# A nanobody against a DUF2255 family protein

Target, a DUF2255 family protein from a Chloroflexota bacterium: MKGMAKKSEDLLWKLAESDEVDIETRRDAKSPLHRTTIWIVPTEDGIYIRSYKGKKGRWYQEAIANPHVTIRVGRRKGAARAEPEHSPLVIRAVNAAYRKKYGERWPEETKEMFKRSILPTTLRLTPA

Starting nanobody: EVQLVESGGGLVQAGGSLRLSCVASGITGSLDYMAWYRQPPGNERDWVATIDDGEAYYADSVKGRFTVSRDNAKNTLYLQMNSLEPEDTATYYCWDVARQIWGQGTLVTVSS

In silico complex, binder last:
């Protein structure tokens, strides 16, 4: 259980306990910073996010262009690196995490996160 | 009923090449969200590659050596495997990600 204790002590893992977080993104250092409220899910192996607007989402396009992002809950913030997750079995585990965290309270919104246009936008967050 | 059937496996010497095929039957759409997995003897299935609407992604262990492609007219997904190593020995499976259907597998054995 040492891995679980380490994960629970990381700032990013603590931020991921919130229902919603803000992600701050920008295409590059010369581009405007944008802040978007998103869902976030912890799994045993990592922390994941998805674009509710699919690949058209501005924050998603910015994170793909520039993986250095910031996760914010109120005044607390953590720098992170967002990397695409393309392994379908991992994506299925992320689906289960969305159901566990949000499925009872927001069943229709949770189902939207499983659409064909949304699944490939799964990003793994690691501390920067 | 949708079925996936892999073929093209066999015995090959290290450094060699093979092309695997995965033929889908019972579908009317494109193979737009598909993956390859492999299961080495005595091990779990490992992700190899994913194709998402023309974009291909690879596990680090195969990047630069393997290429996934598709021919929608033939309802076929391909995996071109070059510079094969003994560690590539496995049963290879295709997976239709959207439909959550596995193929039956084709065995690749790479001898030294």
């Amino acid at each position: 259980m040492k891995g679980m204790a380490k994960k629970s002590e990381d700032l990013l893992w603590k931020l991921a306990e919130s229902d919603e977080v803000d992600i701050e993104t920008r295409r590059d250092a010369k581009s405007p910073l944008h802040r978007t409220t998103i869902w976030i899910v912890p799994t045993e192996d990592g922390i994941y996010i998805r674009s509710y607007k699919g690949k058209k989402g501005r924050w998603y396009q910015e994170a793909i262009a520039n993986p250095h992002v910031t996760i914010r809950v109120g005044r607390r913030k953590g720098a992170a690196r967002a990397e695409p997750e393309h392994s379908p079995l991992v994506i299925r585990a992320v689906n289960a995490a969305y159901r566990k965290k949000y499925g009872e309270r927001w069943p229709e919104e949770t189902k939207e996160m499983f659409k064909r246009s949304i699944l490939p936008t799964t990003l793994r967050l690691t501390p920067a | 009923e949708v079925q996936l059937v892999e073929s093209g496996g066999g015995l090959v010497q290290a450094g060699g090449s093979l092309r695997l095929s995965c033929v889908a039957s019972g579908i009317t759409g494109s193979l737009d969200y598909m993956a390859w997995y492999r299961q080495p003897p005595g091990n779990e299935r490992d992700w190899v590659a994913t194709i998402d609407d023309g974009e291909a992604y690879y596990a680090d262990s195969v990047k630069g050596r393997f290429t996934v492609s598709r021919d929608n007219a033939k309802n076929t997904l391909y995996l071109q495997m070059n510079s094969l190593e003994p560690e590539d020995t496995a049963t290879y499976y295709c997976w239709d990600v959207a439909r959550q259907i596995w193929g039956q597998g084709t065995l690749v054995t790479v001898s030294s």

The site comprised a helical stretch of the target (Pro88, Leu89, Ile91 and Arg92) and the loop residues Lys55, His86, Ser87, Arg116, Leu119 and Pro120. The nanobody met it with all three CDRs and with framework residues Tyr37, Trp47 and Trp102. Numbering runs sequentially along each chain and follows no antibody scheme.

Nothing was assayed: the structures and all effects on binding were a model's predictions. Each candidate carried one mutation in the nanobody and was compared with the incumbent, the best design up to that point.

## CDR1 and the Arg116 loop

The first candidate changed Tyr33 to Lys, replacing a CDR1 ring that lay against the target's Arg116, Leu119 and Pro120. This was predicted to diminish binding sharply. No reliable pose emerged, perhaps because a flexible cation was a poor substitute for a broad ring beside an arginine.

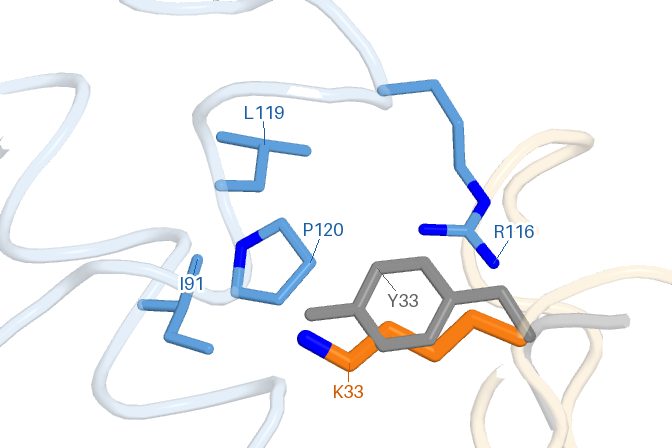
Tyr33 to Lys, overlaid on the incumbent's pose near Ile91, Arg116, Leu119 and Pro120, with the old side chain gray, the new one orange and target residues blue. These views use one predicted model apiece and draw its polar contacts as dashes; the discussion ignores those that don't recur across predictions.

Tyr33 to Ala cut the same ring back to a methyl group. The candidate underperformed badly in silico and could not be placed with confidence. Since alanine added no charge, loss of the ring's packing surface seemed damaging in itself.

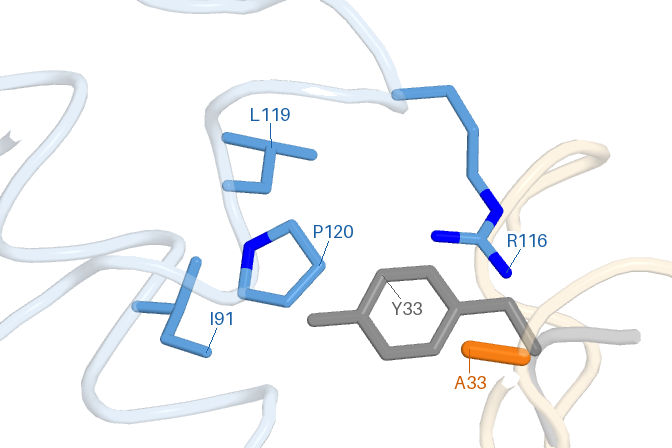
Tyr33 to Ala, overlaid on the incumbent's pose near target Ile91, Arg116, Leu119 and Pro120.

Tyr33 to Gly removed that side chain altogether. Again the mutation was predicted to diminish binding greatly, leaving the pose uncertain. Glycine offered nothing to pack with and may also have loosened CDR1. The starting design remained the incumbent.

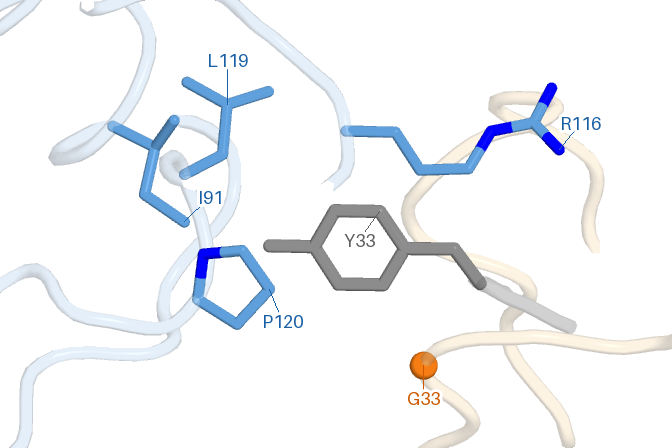
Tyr33 to Gly, with target Ile91, Arg116, Leu119 and Pro120.

## CDR2 and CDR1 across the loops and helix

In CDR2, Asp52 formed salt bridges with the target's Lys55 and Arg116 and touched Pro120. Changing Asp52 to Tyr was predicted to boost binding, and this candidate became the incumbent. The new tyrosine rested on Arg116 and Pro120 and hydrogen-bonded to the Arg116 backbone.

Its neighbors in the nanobody adjusted. Asp53 gained a salt bridge to Arg116, Asp32 lost its backbone hydrogen bond with that residue, and Tyr33 shifted from the Arg116 loop to the target's Pro88. The ring probably helped by covering nonpolar surface while an adjacent acid still paired with the arginine.

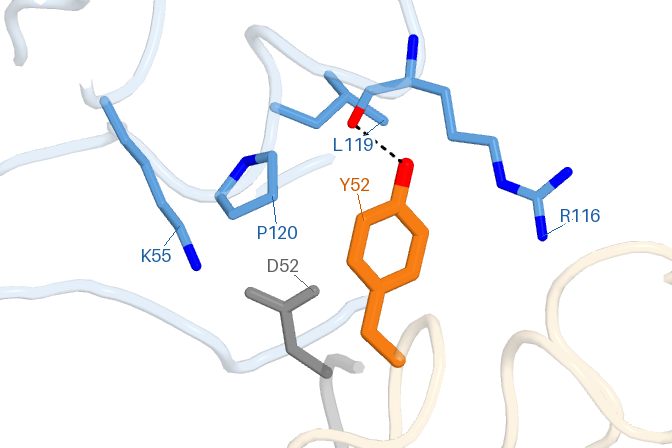
Asp52 to Tyr, with target Lys55, Arg116, Leu119 and Pro120.

With Tyr33 now lying on the target's Pro88, the next candidate changed Tyr33 to Arg. It underperformed the incumbent in silico by a wide margin and gave no dependable pose. Length and a flat, charged tip apparently could not replace an aromatic ring, in keeping with the earlier mutations here.

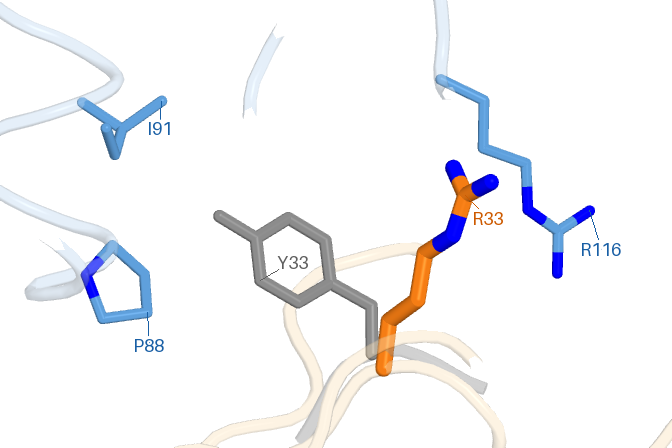
Tyr33 to Arg, overlaid on the incumbent's pose near target Pro88, Ile91 and Arg116.

Tyr57 of CDR2 packed against the target's His86. Mutating Tyr57 to Leu was predicted to diminish binding severely, and the complex had no well-defined arrangement. Hydrophobicity alone seemed insufficient, possibly because a flat ring fitted the histidine better than a branched chain did.

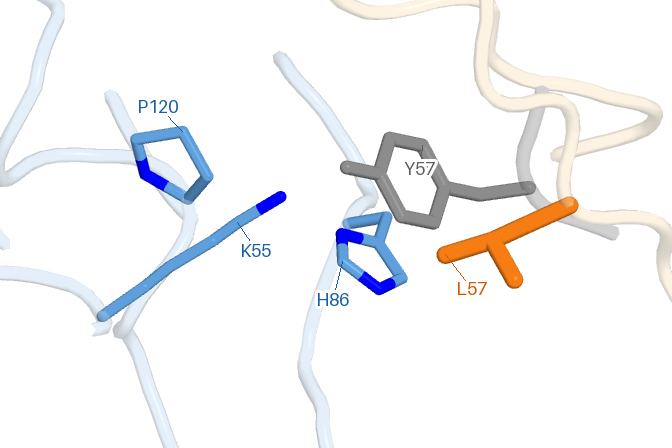
Tyr57 to Leu, with target Lys55, His86 and Pro120.

Tyr57 to Pro put a small, rigid ring in place of the same His86 partner. The candidate underperformed in silico and was set aside. Proline still touched His86, but the nanobody's Tyr52 gave up its packing and backbone hydrogen bond at Arg116 and bonded to His86 instead. Tyr33 slid from Pro88 back to the target's Arg116 and Leu119. Undoing the incumbent's arrangement probably accounted for the loss, although the contacts did not explain why proline cost less than leucine.

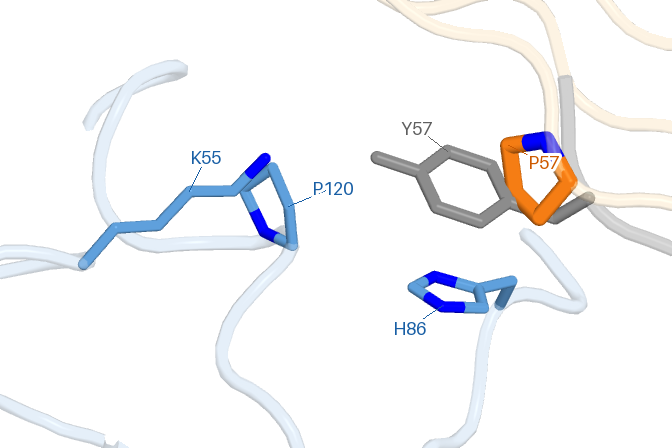
Tyr57 to Pro, with target Lys55, His86 and Pro120.

Back in CDR1, the methyl group of Ala35 touched the target's Pro88. Ala35 to Met was predicted to diminish binding steeply. No trustworthy pose was found, which suggested that the space against the proline was too shallow for a long side chain.

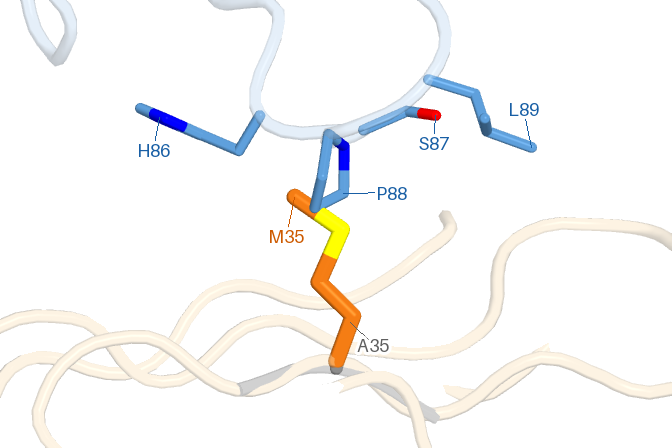
Ala35 to Met, overlaid on the incumbent's pose near target His86, Ser87, Pro88 and Leu89.

## CDR3 and the helix

Val97 in CDR3 also packed on the target's Pro88. Changing Val97 to Thr, which swapped a methyl for a hydroxyl, gave a candidate that outperformed the incumbent in silico and replaced it, with Tyr52 carried forward. Threonine kept the Pro88 contact, and the nanobody's Gln100 came to rest against the target's Arg92. A similarly shaped but more polar residue may have let CDR3 settle closer to the helix, though no hydrogen bond from threonine to the target appeared.

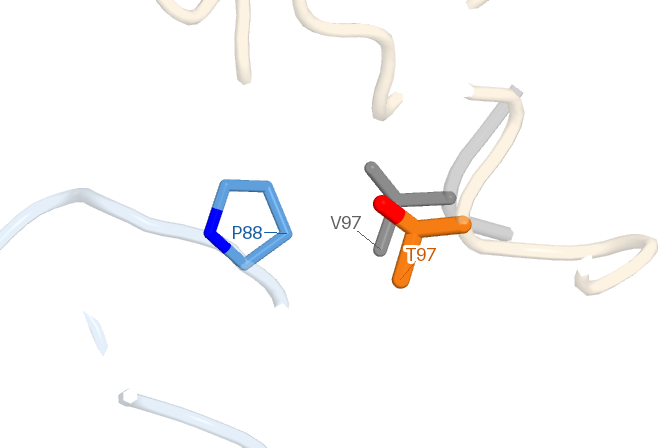
Val97 to Thr, with target Pro88.

In this incumbent, Gln100 both lay against the target's Arg92 and hydrogen-bonded to it. Gln100 to Glu was predicted to leave binding essentially unchanged, so glutamine stayed. Glutamate formed a salt bridge with Arg92. Charge pairing must repay the cost of stripping water from both partners, and here it seemed worth no more than the neutral contact.

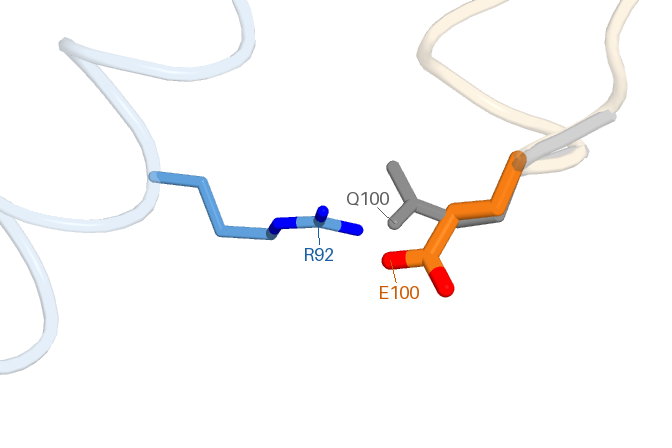
Gln100 to Glu, with target Arg92.

## Around Pro88 and His86

The small CDR1 contact with the target's Pro88 was then altered by mutating Ala35 to Ile. In silico, this candidate underperformed heavily, without a convincing pose. Branched isoleucine fared like flexible methionine, pointing to bulk as the likely problem.

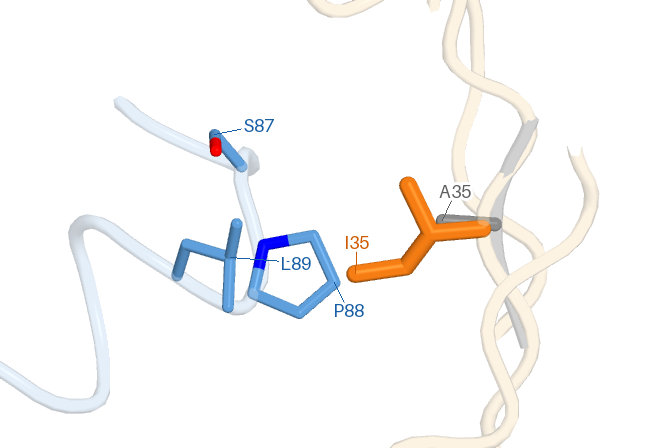
Ala35 to Ile, overlaid on the incumbent's pose near target Ser87, Pro88 and Leu89.

By this stage, the nanobody's Tyr57 hydrogen-bonded to the target's Lys55 as well as packing on His86. Tyr57 to Lys was predicted to diminish binding drastically. The pose was unresolved, plausibly because the ring was gone and a positive charge now lay near Lys55.

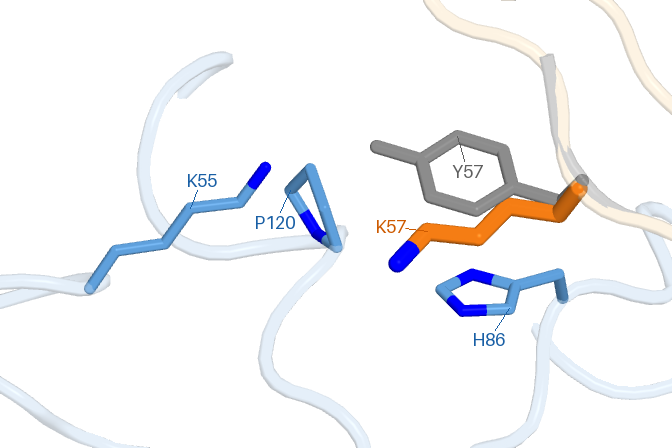
Tyr57 to Lys, overlaid on the incumbent's pose near target Lys55, His86 and Pro120.

Tyr57 to Glu placed the opposite charge at the position facing Lys55 and His86. This candidate too underperformed greatly in silico and lacked a credible pose. With both charges and both nonpolar replacements falling short, tyrosine's combination of ring and hydroxyl appeared to matter more than charge complementarity.

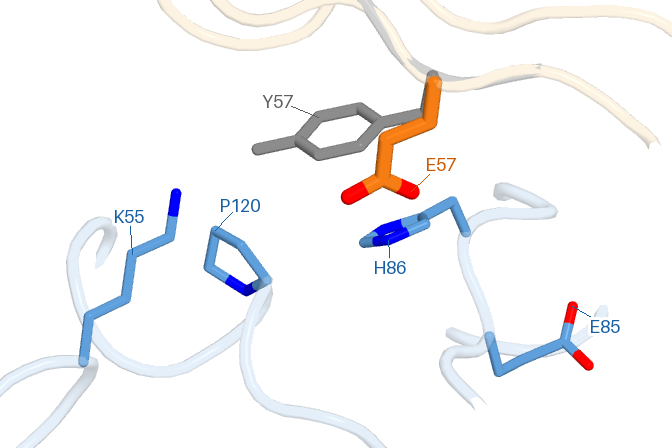
Tyr57 to Glu, overlaid on the incumbent's pose near target Lys55, Glu85, His86 and Pro120.

## Hydrogen bonds to Arg92, Arg116 and His86

Gln100 to Asp replaced the amide that packed on and hydrogen-bonded to the target's Arg92 with a shorter acid. The mutation was predicted to diminish binding and was not kept. Aspartate made a salt bridge to Arg92, and the nanobody's Trp95 gained contact with that arginine. Because glutamate had been tolerated, shorter reach was a likelier cause than charge.

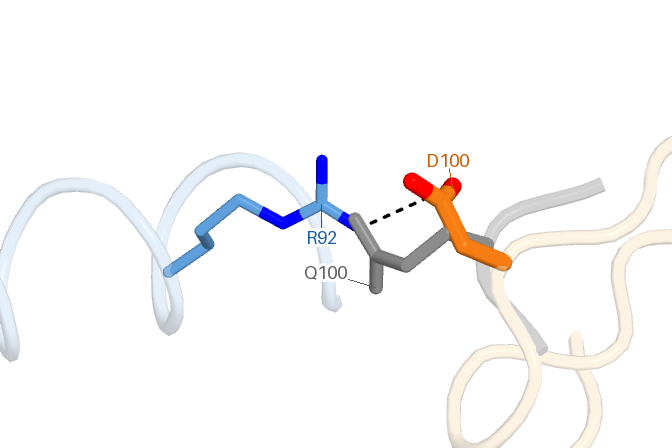
Gln100 to Asp, with target Arg92.

The nanobody's Tyr52 covered the target's Arg116 and Pro120 and bonded to the Arg116 backbone. With Tyr52 changed to Pro, the candidate underperformed severely in silico, and its placement was uncertain. Proline lacked both the reach and the hydroxyl, and may have distorted CDR2.

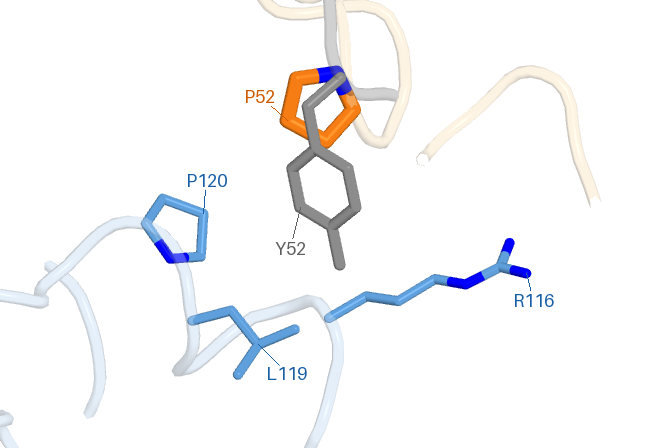
Tyr52 to Pro, with target Arg116, Leu119 and Pro120.

Thr50 in CDR2 hydrogen-bonded to the backbone of the target's His86. Thr50 to Ser, which deleted a methyl group, was predicted to diminish binding, so threonine was retained. Serine preserved the His86 bond, and the nanobody's Asp32 gained a salt bridge to the target's Arg116, but Tyr52 lost its bond to the Arg116 backbone. The methyl probably helped hold CDR2 in register.

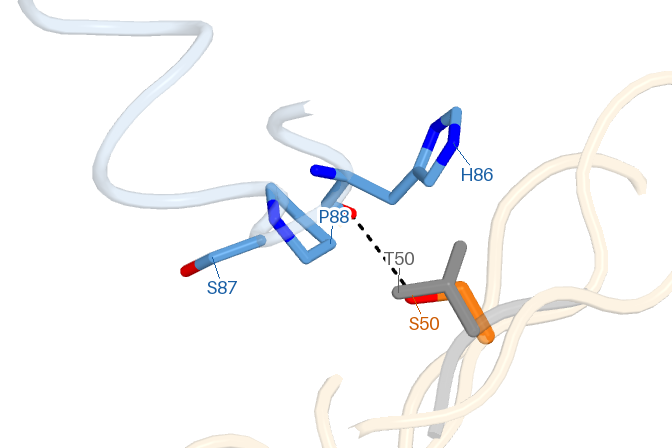
Thr50 to Ser, with target His86, Ser87 and Pro88.

## The whole interface

The best design combined Asp52 to Tyr with Val97 to Thr. It far outperformed the starting nanobody in silico, and its interface was modelled with confidence.

Final nanobody: EVQLVESGGGLVQAGGSLRLSCVASGITGSLDYMAWYRQPPGNERDWVATIYDGEAYYADSVKGRFTVSRDNAKNTLYLQMNSLEPEDTATYYCWDTARQIWGQGTLVTVSS

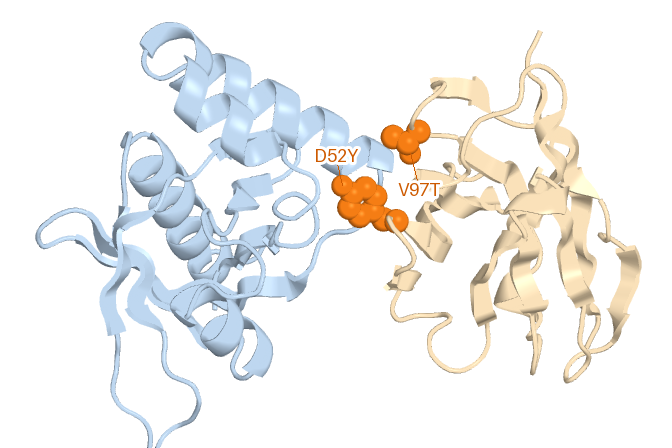
The final complex, with the target pale blue, the nanobody pale orange and the mutated side chains, Tyr52 and Thr97, as orange spheres.

The predictions favored a close, largely aromatic fit around the target's Pro88 and Leu89. On the nanobody, that meant tyrosine at 33, a small alanine at 35 and threonine in preference to valine at 97. Tyr37, Trp47, Trp95 and Trp102 completed the cover from His86 to Leu89, although their importance was never tested by mutation.

For the target's loops, the predictions favored nanobody Tyr52 on Arg116 and Pro120, with Asp53 supplying the salt bridge. They also favored Tyr57 against His86 and Lys55, and Thr50 bonded to the His86 backbone. The target's Arg92 was served about equally by glutamine or glutamate at binder position 100.

The changes to avoid, by these predictions, were removing the rings at 33, 52 or 57, adding bulk at 35, and shortening the side chains at 50 or 100. Despite the site's basic residues, none of the acids introduced improved predicted binding, and packing combined with well-placed hydrogen bonds appeared to count for more.